User: A glutamate on one of the target's helices faces leucine, histidine and arginine side chains from a 68-residue minibinder. The target is a bacterial carboxymuconolactone decarboxylase-like domain-containing protein.

Target: MARVSDVDISKVPDDVRPIYERYARDYGPFLNQVKVFAHRPPALKHIMGLLLELYDEAILPKRYLEIALVTVSTINRCEYCIAHHAPRAVQHGLPEAAVLDILGKVPEGFDEVDLLVRDYAVQVTNDFNRMRDGVFVELKKHFTEEQIVELTLRIALCGFFNRFNDALQIETEDGVEQLLK

Starting binder: GRLTPEQFASQRFLALWLQPRFRRRLEAGEDDPDDPGIAALLARADAMDEDDEDAVLAFLRAHRRWRR

The two are predicted to dock like this:
Amino acid sequence: MARVSDVDISKVPDDVRPIYERYARDYGPFLNQVKVFAHRPPALKHIMGLLLELYDEAILPKRYLEIALVTVSTINRCEYCIAHHAPRAVQHGLPEAAVLDILGKVPEGFDEVDLLVRDYAVQVTNDFNRMRDGVFVELKKHFTEEQIVELTLRIALCGFFNRFNDALQIETEDGVEQLLK
Amino acid sequence: GRLTPEQFASQRFLALWLQPRFRRRLEAGEDDPDDPGIAALLARADAMDEDDEDAVLAFLRAHRRWRR
Repeated sequence: MARVSDVDISKVPDDVRPIYERYARDYGPFLNQVKVFAHRPPALKHIMGLLLELYDEAILPKRYLEIALVTVSTINRCEYCIAHHAPRAVQHGLPEAAVLDILGKVPEGFDEVDLLVRDYAVQVTNDFNRMRDGVFVELKKHFTEEQIVELTLRIALCGFFNRFNDALQIETEDGVEQLLK
Repeated sequence: GRLTPEQFASQRFLALWLQPRFRRRLEAGEDDPDDPGIAALLARADAMDEDDEDAVLAFLRAHRRWRR
């Protein structure tokens, strides 16, 4: 049970309701997360709206995004986040074994750029104030500065959601809770 | 209450992700195998068929109840 109540869509202000609906169903099945965020309409509007806009622009390949998000969520032990991003990683081409071994030395099927993204996500999460110049030399061989900024932003935002979701004990979606009765 | 395919895929990955982390904690001596919550979780982990929705959910339920 989450530490705060769910906000039903019927109580969401009209101007942010489309964001609620799209985030809950179209962007991903993050229904329980969005129900909690809806306690604060400005956060729902601007944070979830930002994620939807970044997703639509799609300047960062989804494979690398999901490698980064699964990596951060695994480091931070966010069960909610793993439940949602691990299947997405497989959808975008990662072997299931690689996703389960995301922090391993060389996950199954990872090439040089996959490892670079994974290692970057680890460093930004664990050592963000001691980043080495060589990492950025390597990143710039494969990514534009715009992509590097968005990758870094998405890694940091993932940590934000990991902390938010776990601190408030946001559970996987309603079907699981019904079955646990 | 059956899960959608997406919901089940998410729960299946979570269960698969939790099993090796839990076993590493036990091997490292971080948890007491004689604790009733641990015993229940071990029983669920040992019995889990990763493709059986009921087994996957039973494991996740045992894990959640064991967490502090």

How do they meet?

Expert: That glutamate is the target's E79. The binder's first helix lies across the target's surface from E79 to L100 and also reaches the loop around T172, while its third helix contacts E79 and E171. All structures and binding changes here are computed predictions, not observations.

User: Do L to F at position 18 and R to M at position 61 make a worse binder?

Expert: Yes, predicted binding is far worse. The binder's L18 rests against the target's E79, while its R61 has no steady contact. The variant has no reliable pose, so neither substitution can be singled out.

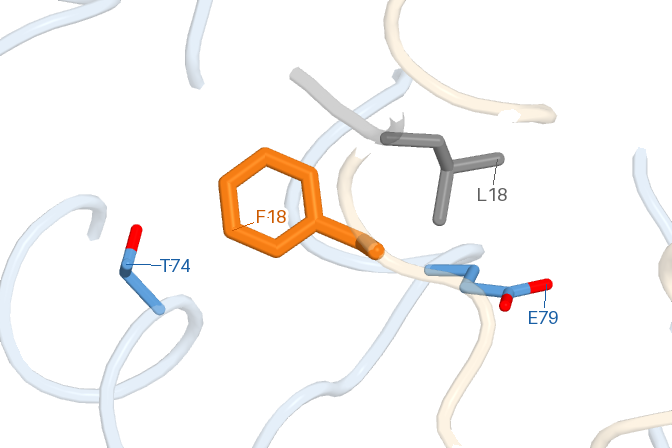
L to F at position 18, overlaid on the earlier pose near target T74 and E79, with the old side chain gray, the new orange and target residues blue. Dashes in these pictures mark polar contacts in a single prediction; the text follows the consensus of the predictions, so the two can differ.

User: Back on the starting design, are Q to A at position 7, L to Q at 16 and L to I at 18 likely to hurt the interaction?

Expert: Yes, they probably hurt it greatly. The binder's Q7 only grazes the target, but its L16 and L18 lie against target L100 and E79. Disturbing that packing may matter, though no dependable pose emerges to show it.

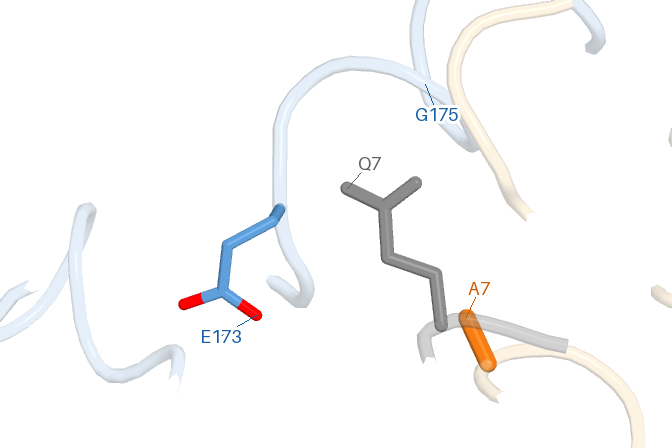
Q to A at position 7, overlaid on the earlier pose near target E173 and G175.

User: How do R to K at position 12 and W to I at 17 affect the bound state?

Expert: It is predicted to be strongly destabilised. The binder's R12 forms a salt bridge with target E96, and its W17 hydrogen-bonds to target T74 while packing against R77 and I82. Lysine keeps the charge, but isoleucine has neither the ring nor its hydrogen-bond donor. That suggests a cause, although the substitutions come together and the new pose is uncertain.

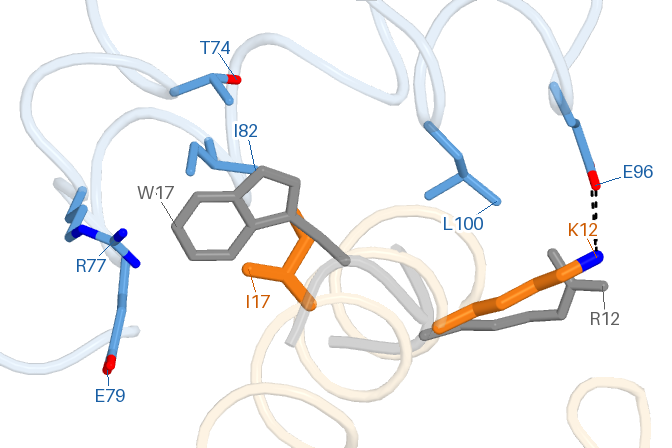
W to I at position 17 and R to K at 12, with target T74, R77, I82 and E96.

User: Does R to K at position 24 leave affinity intact?

Expert: No, predicted affinity drops sharply. Neither side chain holds a steady target contact. The binder's R64 stops packing against target E171, but that hardly explains so large a fall.

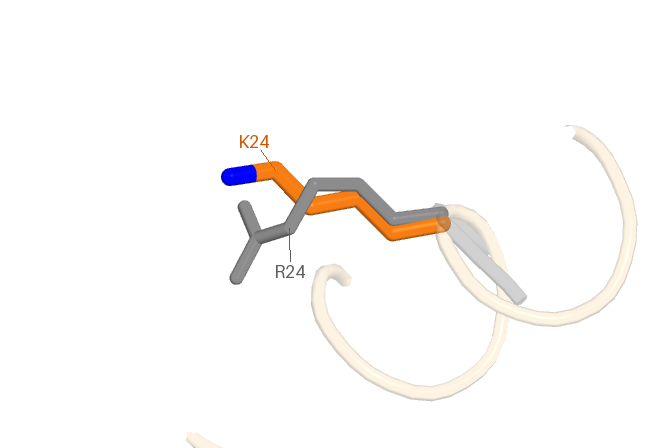
R to K at position 24, with the old binder overlaid on the new pose and no target residue close enough to draw.

User: Is binding worse after Q to V at position 11, F to L at 13 and R to D at 67?

Expert: No, it is predicted to be about the same. The binder's V11 cannot hydrogen-bond to target T172, its L13 no longer reaches target V90, V99 or L100, and its D67 puts a like charge beside target E79 in place of a salt bridge. However, the pose shifts, and new packing on target V176, L179 and L180 may compensate. The starting design remains the best design so far.

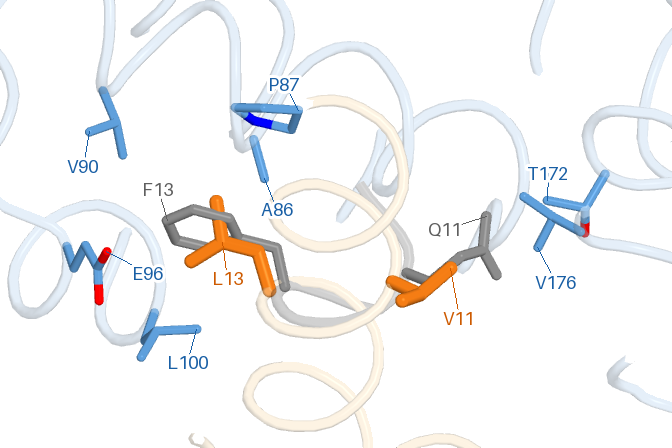
F to L at position 13 and Q to V at 11, with target A86, P87, E96, T172 and V176.

User: Would Q to L at position 7 hurt the interaction?

Expert: Yes, it is expected to hurt badly, leaving no trustworthy pose. The binder's Q7 merely brushes target E173 and G175, so its contacts don't explain this.

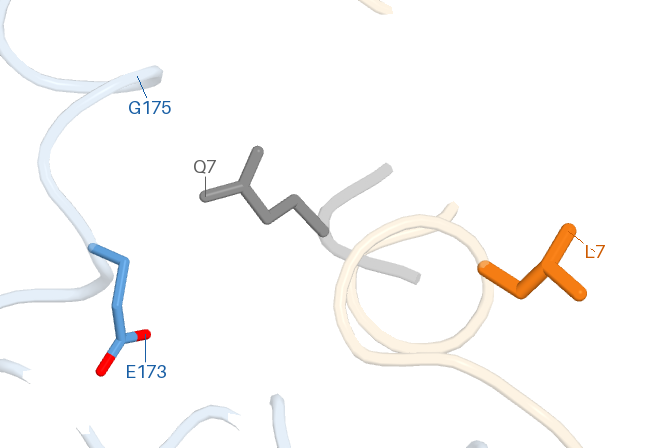
Q to L at position 7, overlaid on the earlier pose near target E173 and G175.

User: What does L to N at position 60 do to the bound state?

Expert: The modelled bound state is stabilised, and N60 is carried forward. Neither side chain steadily touches the target, so the effect appears indirect. The binder's L57 now packs against target D174 and its R61 hydrogen-bonds to that residue's backbone, although its L14 leaves target A83.

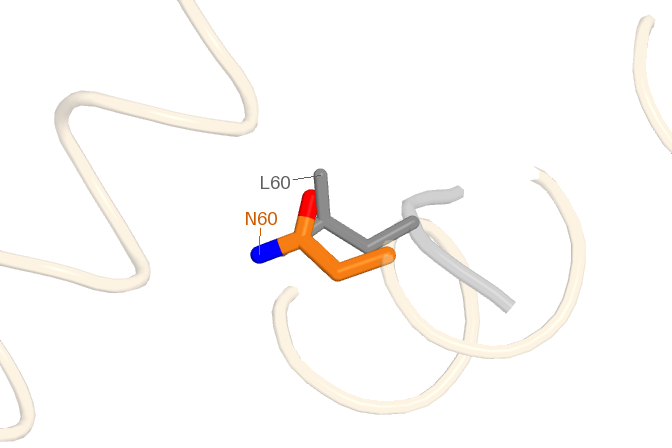
L to N at position 60, with no target residue close enough to draw.

User: Does that design's affinity survive R to G at position 2, Q to R at 11 and R to L at 64?

Expert: No, predicted affinity falls steeply. The binder's R11 keeps glutamine's hydrogen bond to the backbone of target E173 but loses the one to T172. Its L64 still packs on target E171, and position 2 scarcely touches either way. Contacts from other binder residues to target P87 and the D174 backbone also go, so the cause could be shared.

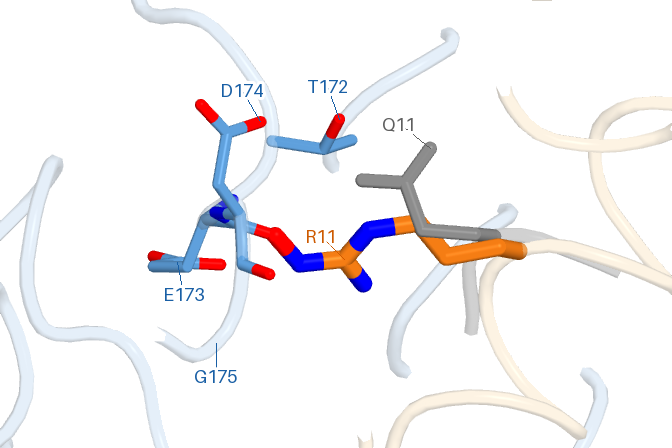
Q to R at position 11, with target T172, E173, D174 and G175.

User: Do F to M at position 13 and H to W at 63 give a worse binder than the best design so far?

Expert: No, it is predicted to bind better, and both are kept. The binder's flexible M13 covers phenylalanine's largely nonpolar patch on the target, apart from V90. Its W63 hydrogen-bonds to target E79, which H63 was only skimming, and an indole NH suits a carboxylate. Its W17 also regains the bond to target T74. Either substitution could be responsible.

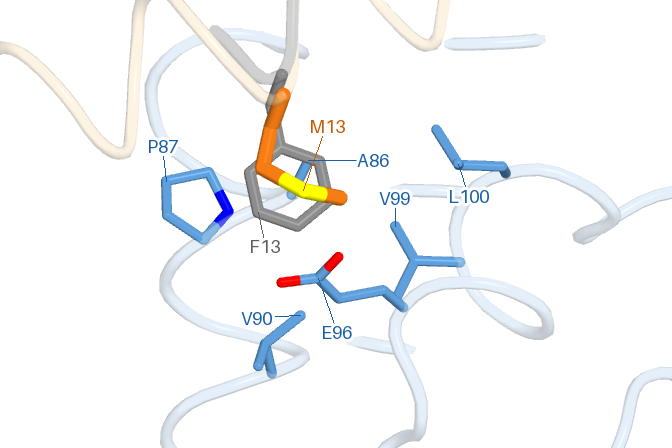
F to M at position 13, with target A86, P87, V90, E96, V99 and L100.

User: Is S to Q at position 10 likely to harm the interaction?

Expert: No, it probably stays about the same. The binder's longer Q10 gives up serine's hydrogen bond to the backbone of target A83 but reaches H84, while contacts with target G175 and R77 slip elsewhere. These may cancel out, and S10 stays.

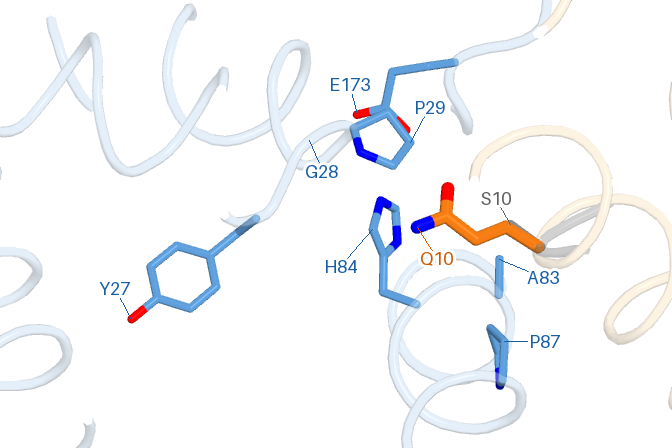
S to Q at position 10, with target A83, H84 and P87.

User: How does the bound state respond to L to F at position 57?

Expert: It is predicted to be destabilised. Both side chains pack against target D174, so the larger ring finds no new partner, and the binder's L3 loses target G175. The extra bulk may nudge the binder away from that loop.

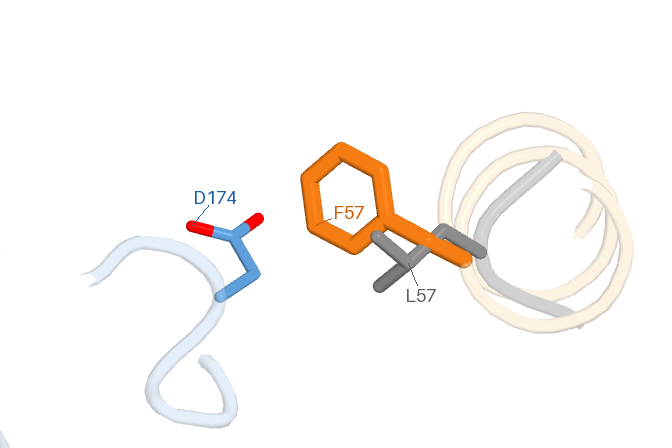
L to F at position 57, with target D174.

User: Is affinity preserved with T to W at position 4 and L to N at 14?

Expert: No, computed affinity is far lower, with no credible pose. The binder's T4 is peripheral, whereas its L14 packs against target E79 and A83. A polar asparagine may fill that space poorly, but the bulky tryptophan could also interfere.

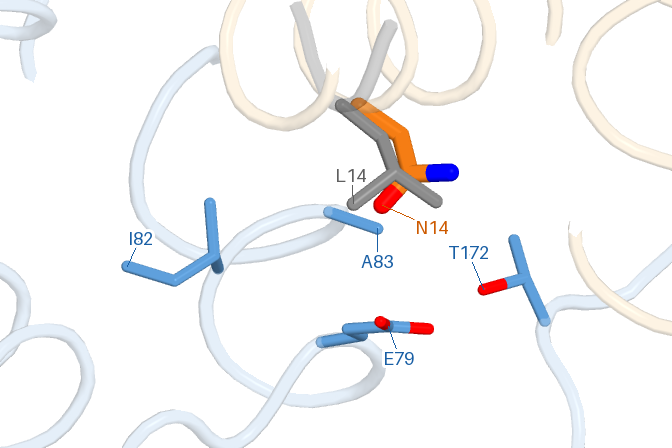
L to N at position 14, with target E79, I82, A83 and T172.

User: Is the binder worse with Q to L at position 7, S to Q at 10 and P to A at 20?

Expert: No, predicted binding improves, and all three are carried forward. The binder's L7 packs on target E173 and L179, giving up the backbone hydrogen bonds Q7 has in the best design so far. Its Q10 trades serine's hydrogen bond for packing across target A83, H84 and P87. Its A20 barely meets the target, but removing proline may regularise the helix, and nearby R24 now hydrogen-bonds to the backbone of target L100. On earlier designs, L7 alone fares very badly and Q10 alone is neutral, so context seems to matter.

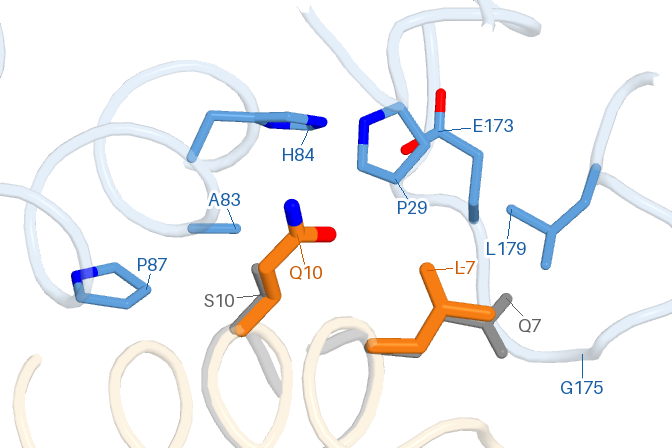
Q to L at position 7 and S to Q at 10, with target A83, H84, P87, E173 and L179.

User: From there, would L to V at position 7 and Q to K at 11 hurt the interaction?

Expert: Yes, they likely do. The binder's shorter V7 no longer reaches target L179. Its K11 keeps the hydrogen bonds to target T172 and E173 but stops packing on D174, and its R64 loses a salt bridge to that aspartate. The grip on this loop seems looser.

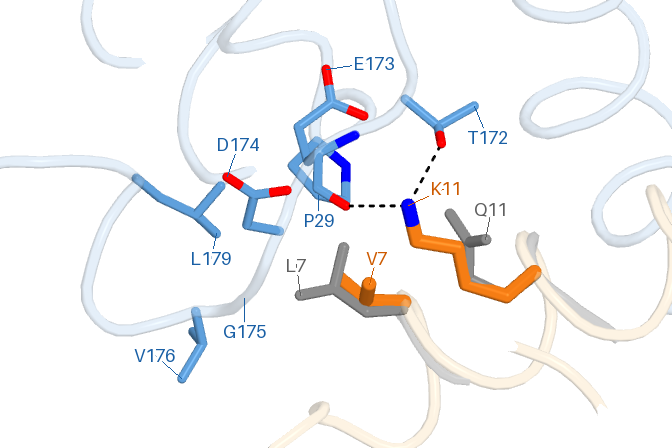
L to V at position 7 and Q to K at 11, with target T172, E173, D174 and L179.

User: What is the effect on the bound state of Q to H at position 11 and R to Y at 67?

Expert: The predicted complex is destabilised. The binder's H11 touches target T172 without hydrogen-bonding to it, and its uncharged Y67 loses arginine's salt bridge with target E79. Either loss may contribute, as may the broken salt bridge between binder R64 and target D174.

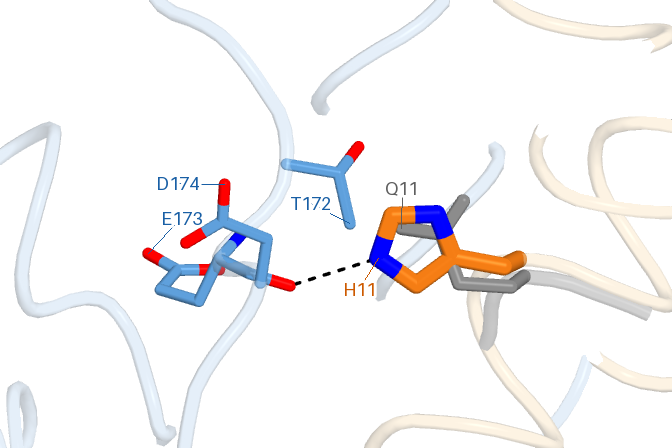
Q to H at position 11, with target T172, E173 and D174.

User: Which design comes out best, and what does this target want?

Expert: The best carries L7, Q10, M13, A20, N60 and W63. It is predicted to bind far better than the start, with a confidently modelled interface.

Final binder: GRLTPELFAQQRMLALWLQARFRRRLEAGEDDPDDPGIAALLARADAMDEDDEDAVLAFNRAWRRWRR

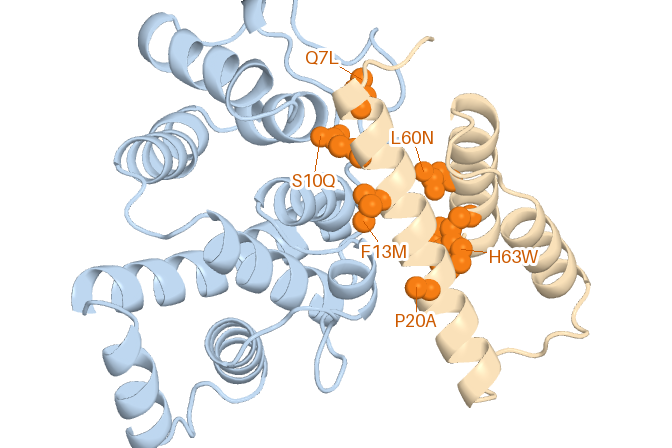
The final complex, with the target pale blue, the binder pale orange and side chains that differ from the start as orange spheres.

The predictions favor a nonpolar face on the binder's first helix: M13 over target A86, P87 and V99, leucines at 14, 16 and 18, and W17 bonded to target T74. They favor donors and positive charges for the target's acids, with binder W63 and R67 at E79, R12 at E96, R24 at D101, and R61 and R64 at D174. Binder Q11 hydrogen-bonds to the loop at target T172 and E173, and L7 packs beside it, though leucine suits that position only in the later design.

They disfavor extra bulk at binder position 57, lysine at 24, and variants that replace the first helix's central leucines or tryptophan. Replacing Q11 brings no predicted gain either. Most of these substitutions come in combinations, so their individual roles remain inferences.